The target, a bacterial cyclophilin-like domain-containing protein: MSAACPAAAAEKLTITVTVAGKSFTIVLDDSVTTRALTARLPLELRMSDLNGNEKYAALGAPLPTRSERPGQIRAGDFMLFGDDCLVLFYETFPSAYSYTHLGRADDPEGLSQALGDGDVTVLFERKR

The starting binder, a nanobody: QVQLQESGGGLVQPGGSLRLSCAASGSLYYPNTMGWYRQTPGNQRELVATITSLGNTFYADSLKGRFTISRENAENTVYLQMNSLKPEDTAIYYCKYRVYYGDGETTDYWGQGTQVTVSS

The two are predicted to dock like this:
Amino acid sequence: MSAACPAAAAEKLTITVTVAGKSFTIVLDDSVTTRALTARLPLELRMSDLNGNEKYAALGAPLPTRSERPGQIRAGDFMLFGDDCLVLFYETFPSAYSYTHLGRADDPEGLSQALGDGDVTVLFERKR
Amino acid sequence: QVQLQESGGGLVQPGGSLRLSCAASGSLYYPNTMGWYRQTPGNQRELVATITSLGNTFYADSLKGRFTISRENAENTVYLQMNSLKPEDTAIYYCKYRVYYGDGETTDYWGQGTQVTVSS
């Protein structure tokens, strides 16, 4: 009989996104960009809907960028457009645009439902 | 093509107040971000405050609490209310208008600047 030692869970860089009273987790990349973003949290942003597939809001102050073309956007992707526009994607689609990747929601379907139609207020908070 | 007209600068004693205005005209774009930057001789322009067309605001940490940015979307005008002015606030204040294009590009338009001088 052997006892397996449980593997230590890798520590994730995460933030909480609250929409319509429901909270969701975004797992962030570990980058100069996401560190700069987390230093500005908490942020309460009024976000606009675009094309039925994303919510966006400009921060009004730049973050570092490393723009790349993903080719495909996936529901739950969290991206920076230009140097100050946060984007939460809730649909999967091909895209020719360039973004700095920030992270992904761990429950994309739940987040999409909570984001709803039209403009929405989203609270971004550092987890812990 | 966006033109920016700044006004409201001038000479003021320490502890005083000024209200800067910046009106945007020409081929205006939505969405946009308007804001104020300042520059002293020998230094780079520094962000003071910005406000988006949806009303989201940002302030430089060192200026928080003394300055308030606001905007009148119907007139495409941004304001900076500057209270409790200190000699260190002496600078040229520039208005910026940022446009977000659908293809990923952004363009910044700058005003000519308005001088703010705080001295007794």

The site spans target strands carrying Leu45, Arg46, Ser48, Leu50, Tyr56, Ala58, Phe81, Asp84 and Cys85, and loops carrying Leu59 to Ala61, Gly82, Asp83 and Tyr97. Numbering is sequential along each chain, and all mutations are in the binder. Nothing here is measured in a lab: both the structures and the outcomes are computed.

## Position 106

Suppose we introduce Thr106Val in CDR3. Is that an upgrade for predicted binding? Yes, a large one, and this variant becomes the current lead.

Threonine has no lasting contact, whereas valine rests against target Phe81. Replacing a hydroxyl with a methyl plausibly suits that aromatic ring. Contacts also shift elsewhere, with binder Tyr100 reaching target Cys85.

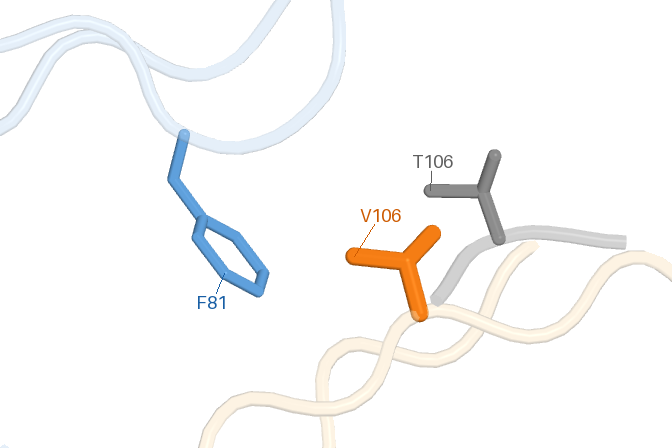
Thr106Val beside target Phe81, with the old side chain gray, the new one orange and the target blue. Here and below, any dashes link polar atoms that lie close in one sampled model; some don't hold up in repeat predictions, and the text doesn't count them.

## Position 31

What affinity change is expected from Pro31Met in CDR1? An increase, and we carry it forward.

Proline touches target Tyr56. Methionine keeps that contact and adds target Leu50, probably because its long, flexible side chain can span both hydrophobic residues.

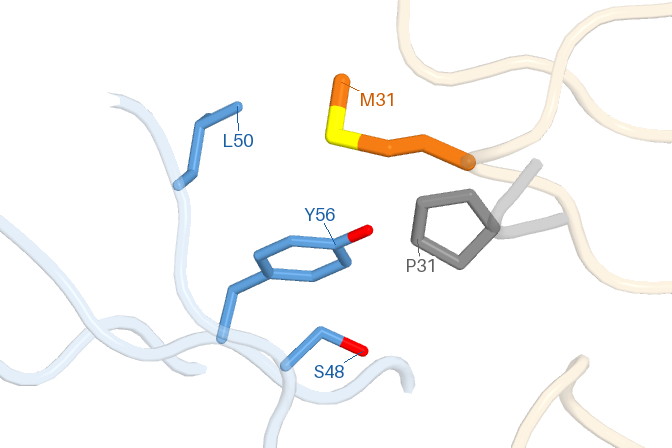
Pro31Met with target Ser48, Leu50 and Tyr56.

## Position 54

Is Leu54Asn, in CDR2, predicted to bind better than the current lead, worse, or the same? Far worse.

Leucine lies against target Arg46, Met47, Ser48 and Asp119. Asparagine instead hydrogen-bonds to Ser48 and the Arg46 backbone. In this setting, those bonds apparently cannot repay the lost packing.

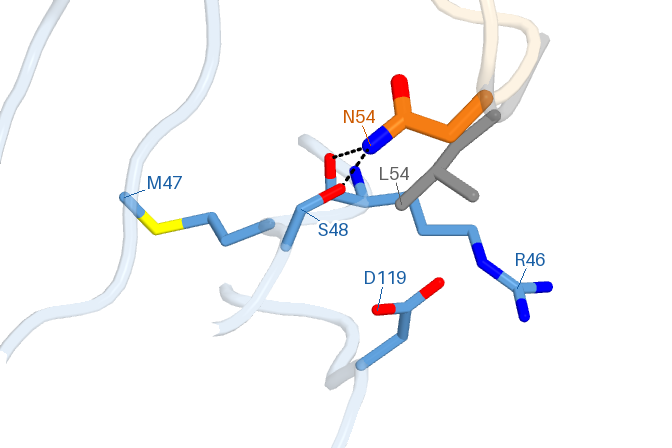
Leu54Asn with target Arg46, Met47, Ser48 and Asp119.

## Positions 54, 58 and 106

What does Leu54Asn+Phe58Asn+Val106Thr do to modelled affinity? It reduces it sharply.

Asn54 again trades packing for hydrogen bonds. Asn58, in CDR2, only grazes target Leu59 and Gly60, which phenylalanine covers, and Thr106 lets go of target Phe81. Lost nonpolar contact is a likely cause, though we cannot divide the blame.

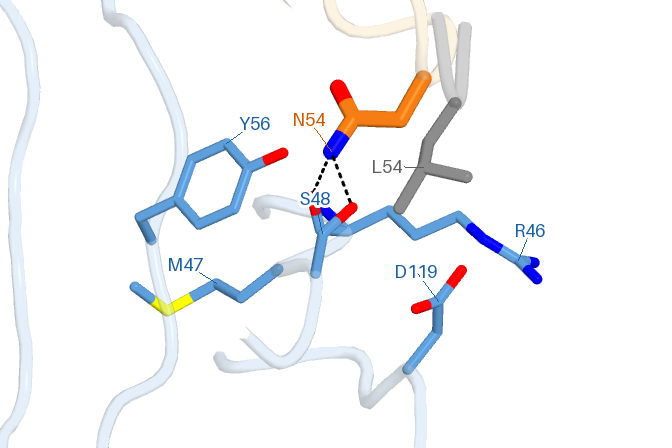
Leu54Asn with target Arg46, Met47, Ser48, Tyr56 and Asp119.

## Position 101

Would swapping in Tyr101Ser, in CDR3, be an upgrade? No, it is a predicted downgrade.

Tyrosine has no stable target contact, and serine merely brushes target Phe81. The contacts do not explain this result.

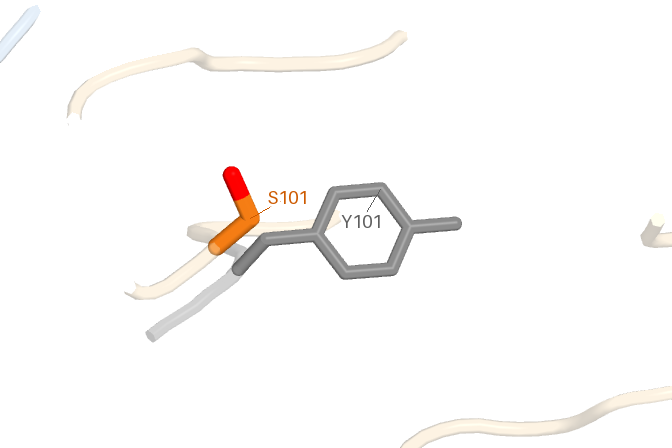
Tyr101Ser, with no target residue near enough to draw.

## Positions 54, 55 and 58

What should we expect for affinity with Leu54Gly+Gly55Ser+Phe58Glu, all in CDR2? A large computed decrease.

In the current lead, Leu54 and Phe58 both supply packing, while Gly55 skims target Arg46. The variant cannot be placed reliably on the target, so its contacts are unknown. Removing two hydrophobic side chains may leave the loop without a grip.

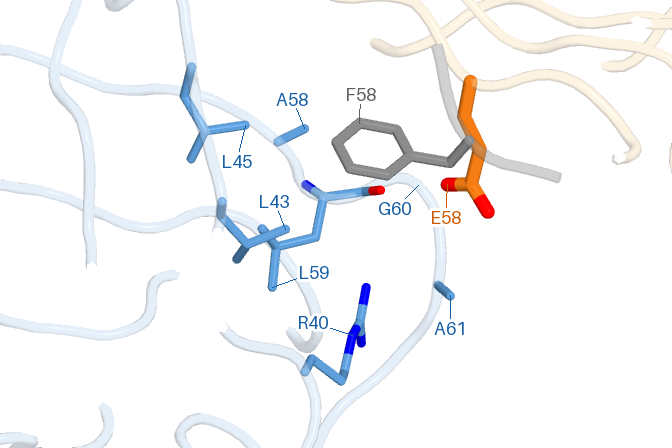
Phe58Glu with target Arg40, Leu43, Leu45 and Ala58 to Ala61.

## Positions 52, 54 and 107

Is Thr52Ser+Leu54Asn+Thr107Tyr better, worse or the same for predicted binding? Better, and all three mutations enter the current lead.

In CDR2, Ser52 touches target Ala58 more lightly than threonine does. Asn54 hydrogen-bonds to target Ser48 and the Arg46 backbone, and now to the target's Tyr56 backbone too. Position 107, in CDR3, makes no lasting contact before or after.

Recall that Leu54Asn alone fares badly. Perhaps the smaller serine lets asparagine settle against the strands, but no variant separates its contribution from that of Tyr107.

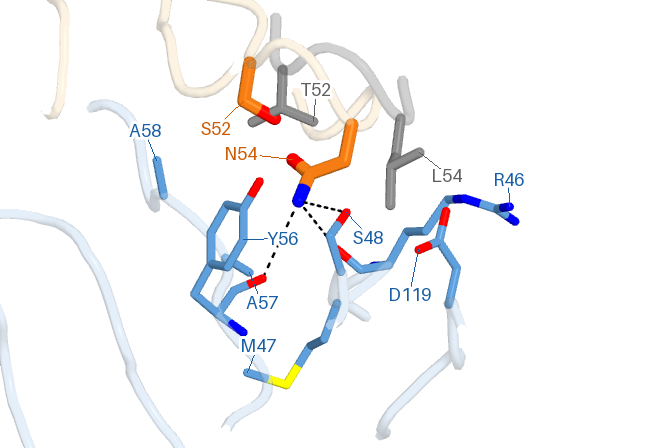
Thr52Ser+Leu54Asn with target Arg46 to Ser48, Tyr56 to Ala58, and Asp119.

## Position 33

Suppose we make Thr33Val in CDR1. Does predicted binding improve? No, it is more of a wash, and Thr33 stays.

Threonine grazes target Ala58, and valine adds only glancing contacts with target Gly60 and Asp84. Gains and losses elsewhere may cancel.

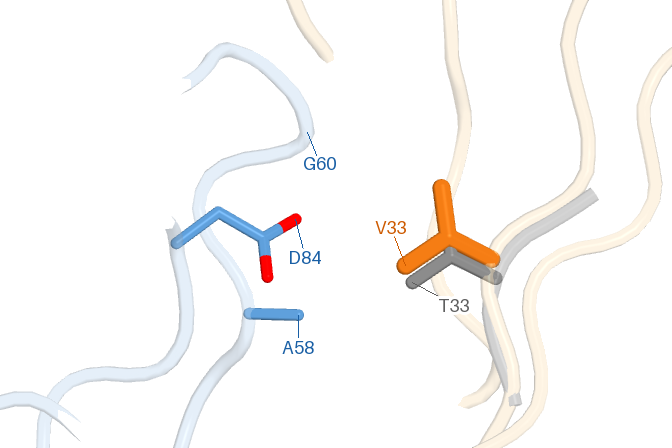
Thr33Val with target Ala58, Gly60 and Asp84.

## Position 98

What is the expected affinity change for Arg98Gln in CDR3? A steep decrease.

Arginine forms salt bridges with target Asp83 and Asp84. Glutamine, shorter and neutral, hardly reaches them, which suggests that this acidic pair needs a positive partner.

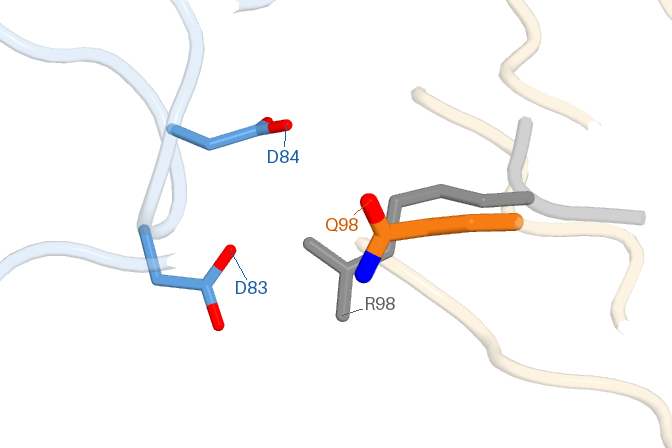
Arg98Gln with target Asp83 and Asp84.

## Position 54 revisited

How does Asn54Trp compare with the current lead in modelled binding? It is much worse.

Tryptophan leans on target Arg46 and Ser48 and keeps a hydrogen bond to Ser48, but loses asparagine's bonds to the target backbone. Its bulky ring seems a poor substitute for that polar fit.

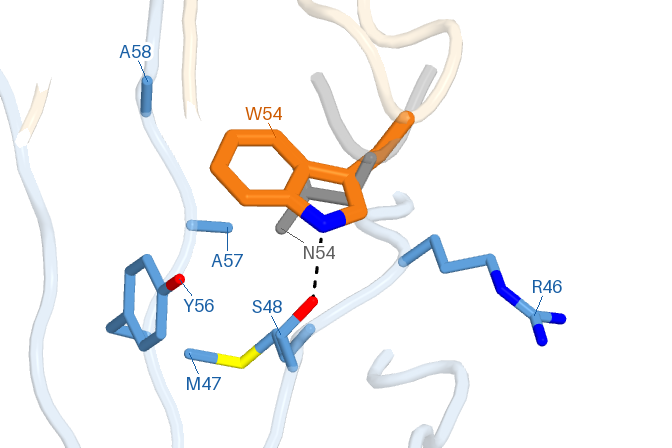
Asn54Trp with target Arg46 to Ser48 and Tyr56 to Ala58.

## Positions 33, 100 and 101

What does Thr33Ala+Tyr100Arg+Tyr101Asp do to predicted affinity? It lowers it greatly.

Tyr100, in CDR3, nestles among target Ala58, Phe81, Asp84 and Cys85 and hydrogen-bonds to Asp84. Arginine retains Phe81 and Cys85 and forms a salt bridge with Asp84, but loses Ala58. Binder Ala33 also withdraws from target Ala58, while Asp101, like tyrosine, just brushes target Phe81. Any of the three mutations could be responsible, and the new salt bridge does not rescue them.

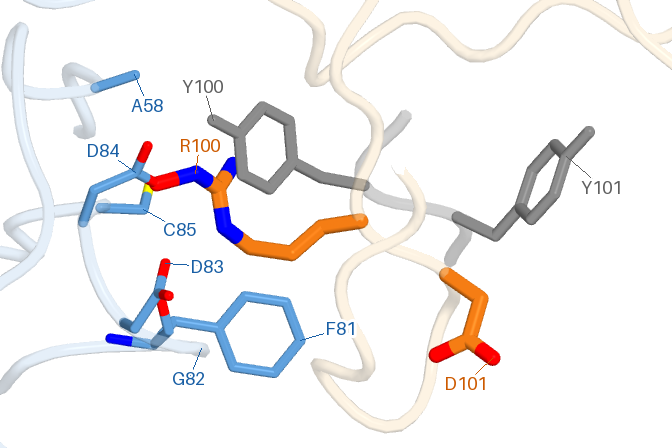
Tyr100Arg+Tyr101Asp with target Ala58 and Phe81 to Cys85.

## Position 106 revisited

Would Val106Ile be an upgrade? No, predicted binding is about level, so valine stays.

Isoleucine gives up valine's contact with target Phe81 and only skims target Gly82. That contact appears dispensable in the current lead.

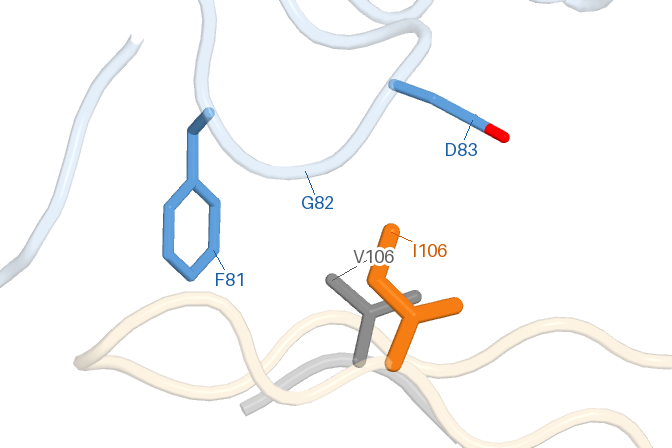
Val106Ile with target Phe81, Gly82 and Asp83.

## Positions 54, 58 and 101

Which way is affinity expected to move with Asn54Arg+Phe58Ser+Tyr101Trp? Far down.

Arg54 exchanges asparagine's hydrogen bonds for a salt bridge with target Asp119. Ser58 loses phenylalanine's close fit against target Ala61, and Trp101 loses a faint touch on target Phe81. The CDR2 losses offer a plausible explanation, though no mutation is isolated here.

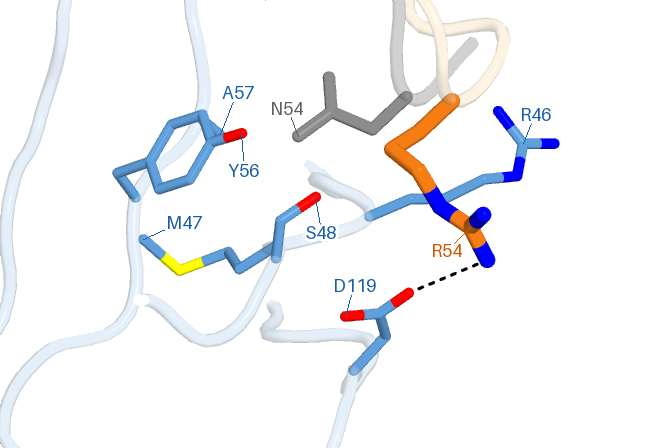
Asn54Arg with target Arg46 to Ser48, Tyr56, Ala57 and Asp119.

## Threonine at 106

Is the reversion Val106Thr better, worse or the same for computed binding? About the same, and the current lead keeps valine.

Threonine leaves target Phe81 and grazes target Gly82, while binder Thr50 gains a hydrogen bond to the target's Gly60 backbone. Valine's large early benefit thus seems to depend on context: the mutations adopted since may hold the interface without it.

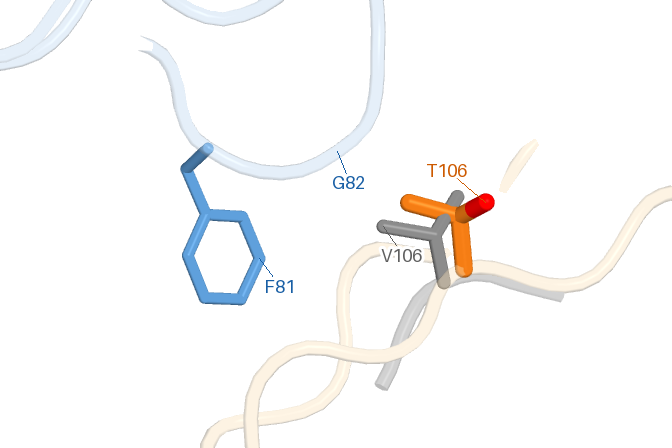
Val106Thr with target Phe81 and Gly82.

## Position 31 revisited

What does Met31Gly do to predicted affinity? It cuts it severely.

With no side chain, glycine loses target Leu50 and scarcely meets target Tyr56. Binder Tyr29 and Tyr30 pick up new contacts, but these apparently cannot replace methionine. Glycine may also loosen the loop.

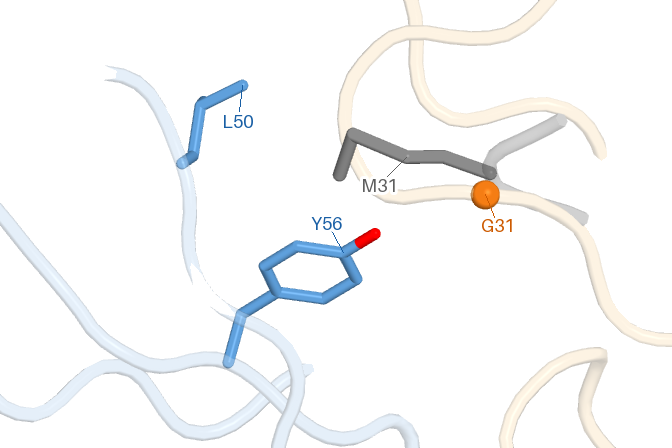
Met31Gly with target Leu50 and Tyr56.

## What does this target want?

The best design overall is Pro31Met+Thr52Ser+Leu54Asn+Thr106Val+Thr107Tyr. It is predicted to bind far better than the start, with a confidently modelled interface.

Its sequence: QVQLQESGGGLVQPGGSLRLSCAASGSLYYMNTMGWYRQTPGNQRELVATISSNGNTFYADSLKGRFTISRENAENTVYLQMNSLKPEDTAIYYCKYRVYYGDGEVYDYWGQGTQVTVSS

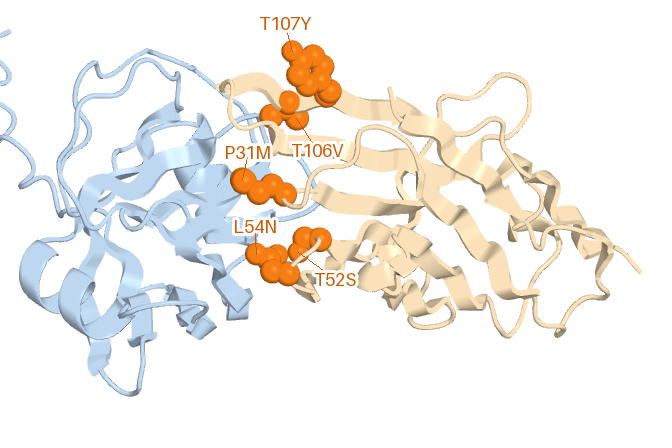
The final complex, with the target pale blue, the binder pale orange and the side chains that differ from the start as orange spheres.

The predictions most clearly favor a long hydrophobic side chain at binder position 31, across target Leu50 and Tyr56, and a positive arginine at binder 98, facing target Asp83 and Asp84. At binder 54 they favor asparagine bonded to the target strands when Ser52 and Tyr107 accompany it, and leucine over asparagine without that pair.

They also support keeping the aromatic binder residues Phe58, against target Ala61, and Tyr100, against target Ala58, Phe81, Asp84 and Cys85, although these change only alongside other mutations. Binder Tyr101 outperforms serine for unclear reasons. Valine at binder 106 helps greatly at first, but isoleucine or threonine later serves about as well. Binder Thr50, Asn56 and Gly102 also contact the target but remain untested.

The predictions argue against stripping the binder's side chain at 31, neutralizing 98, putting tryptophan at 54, or giving up several existing contacts for one new salt bridge.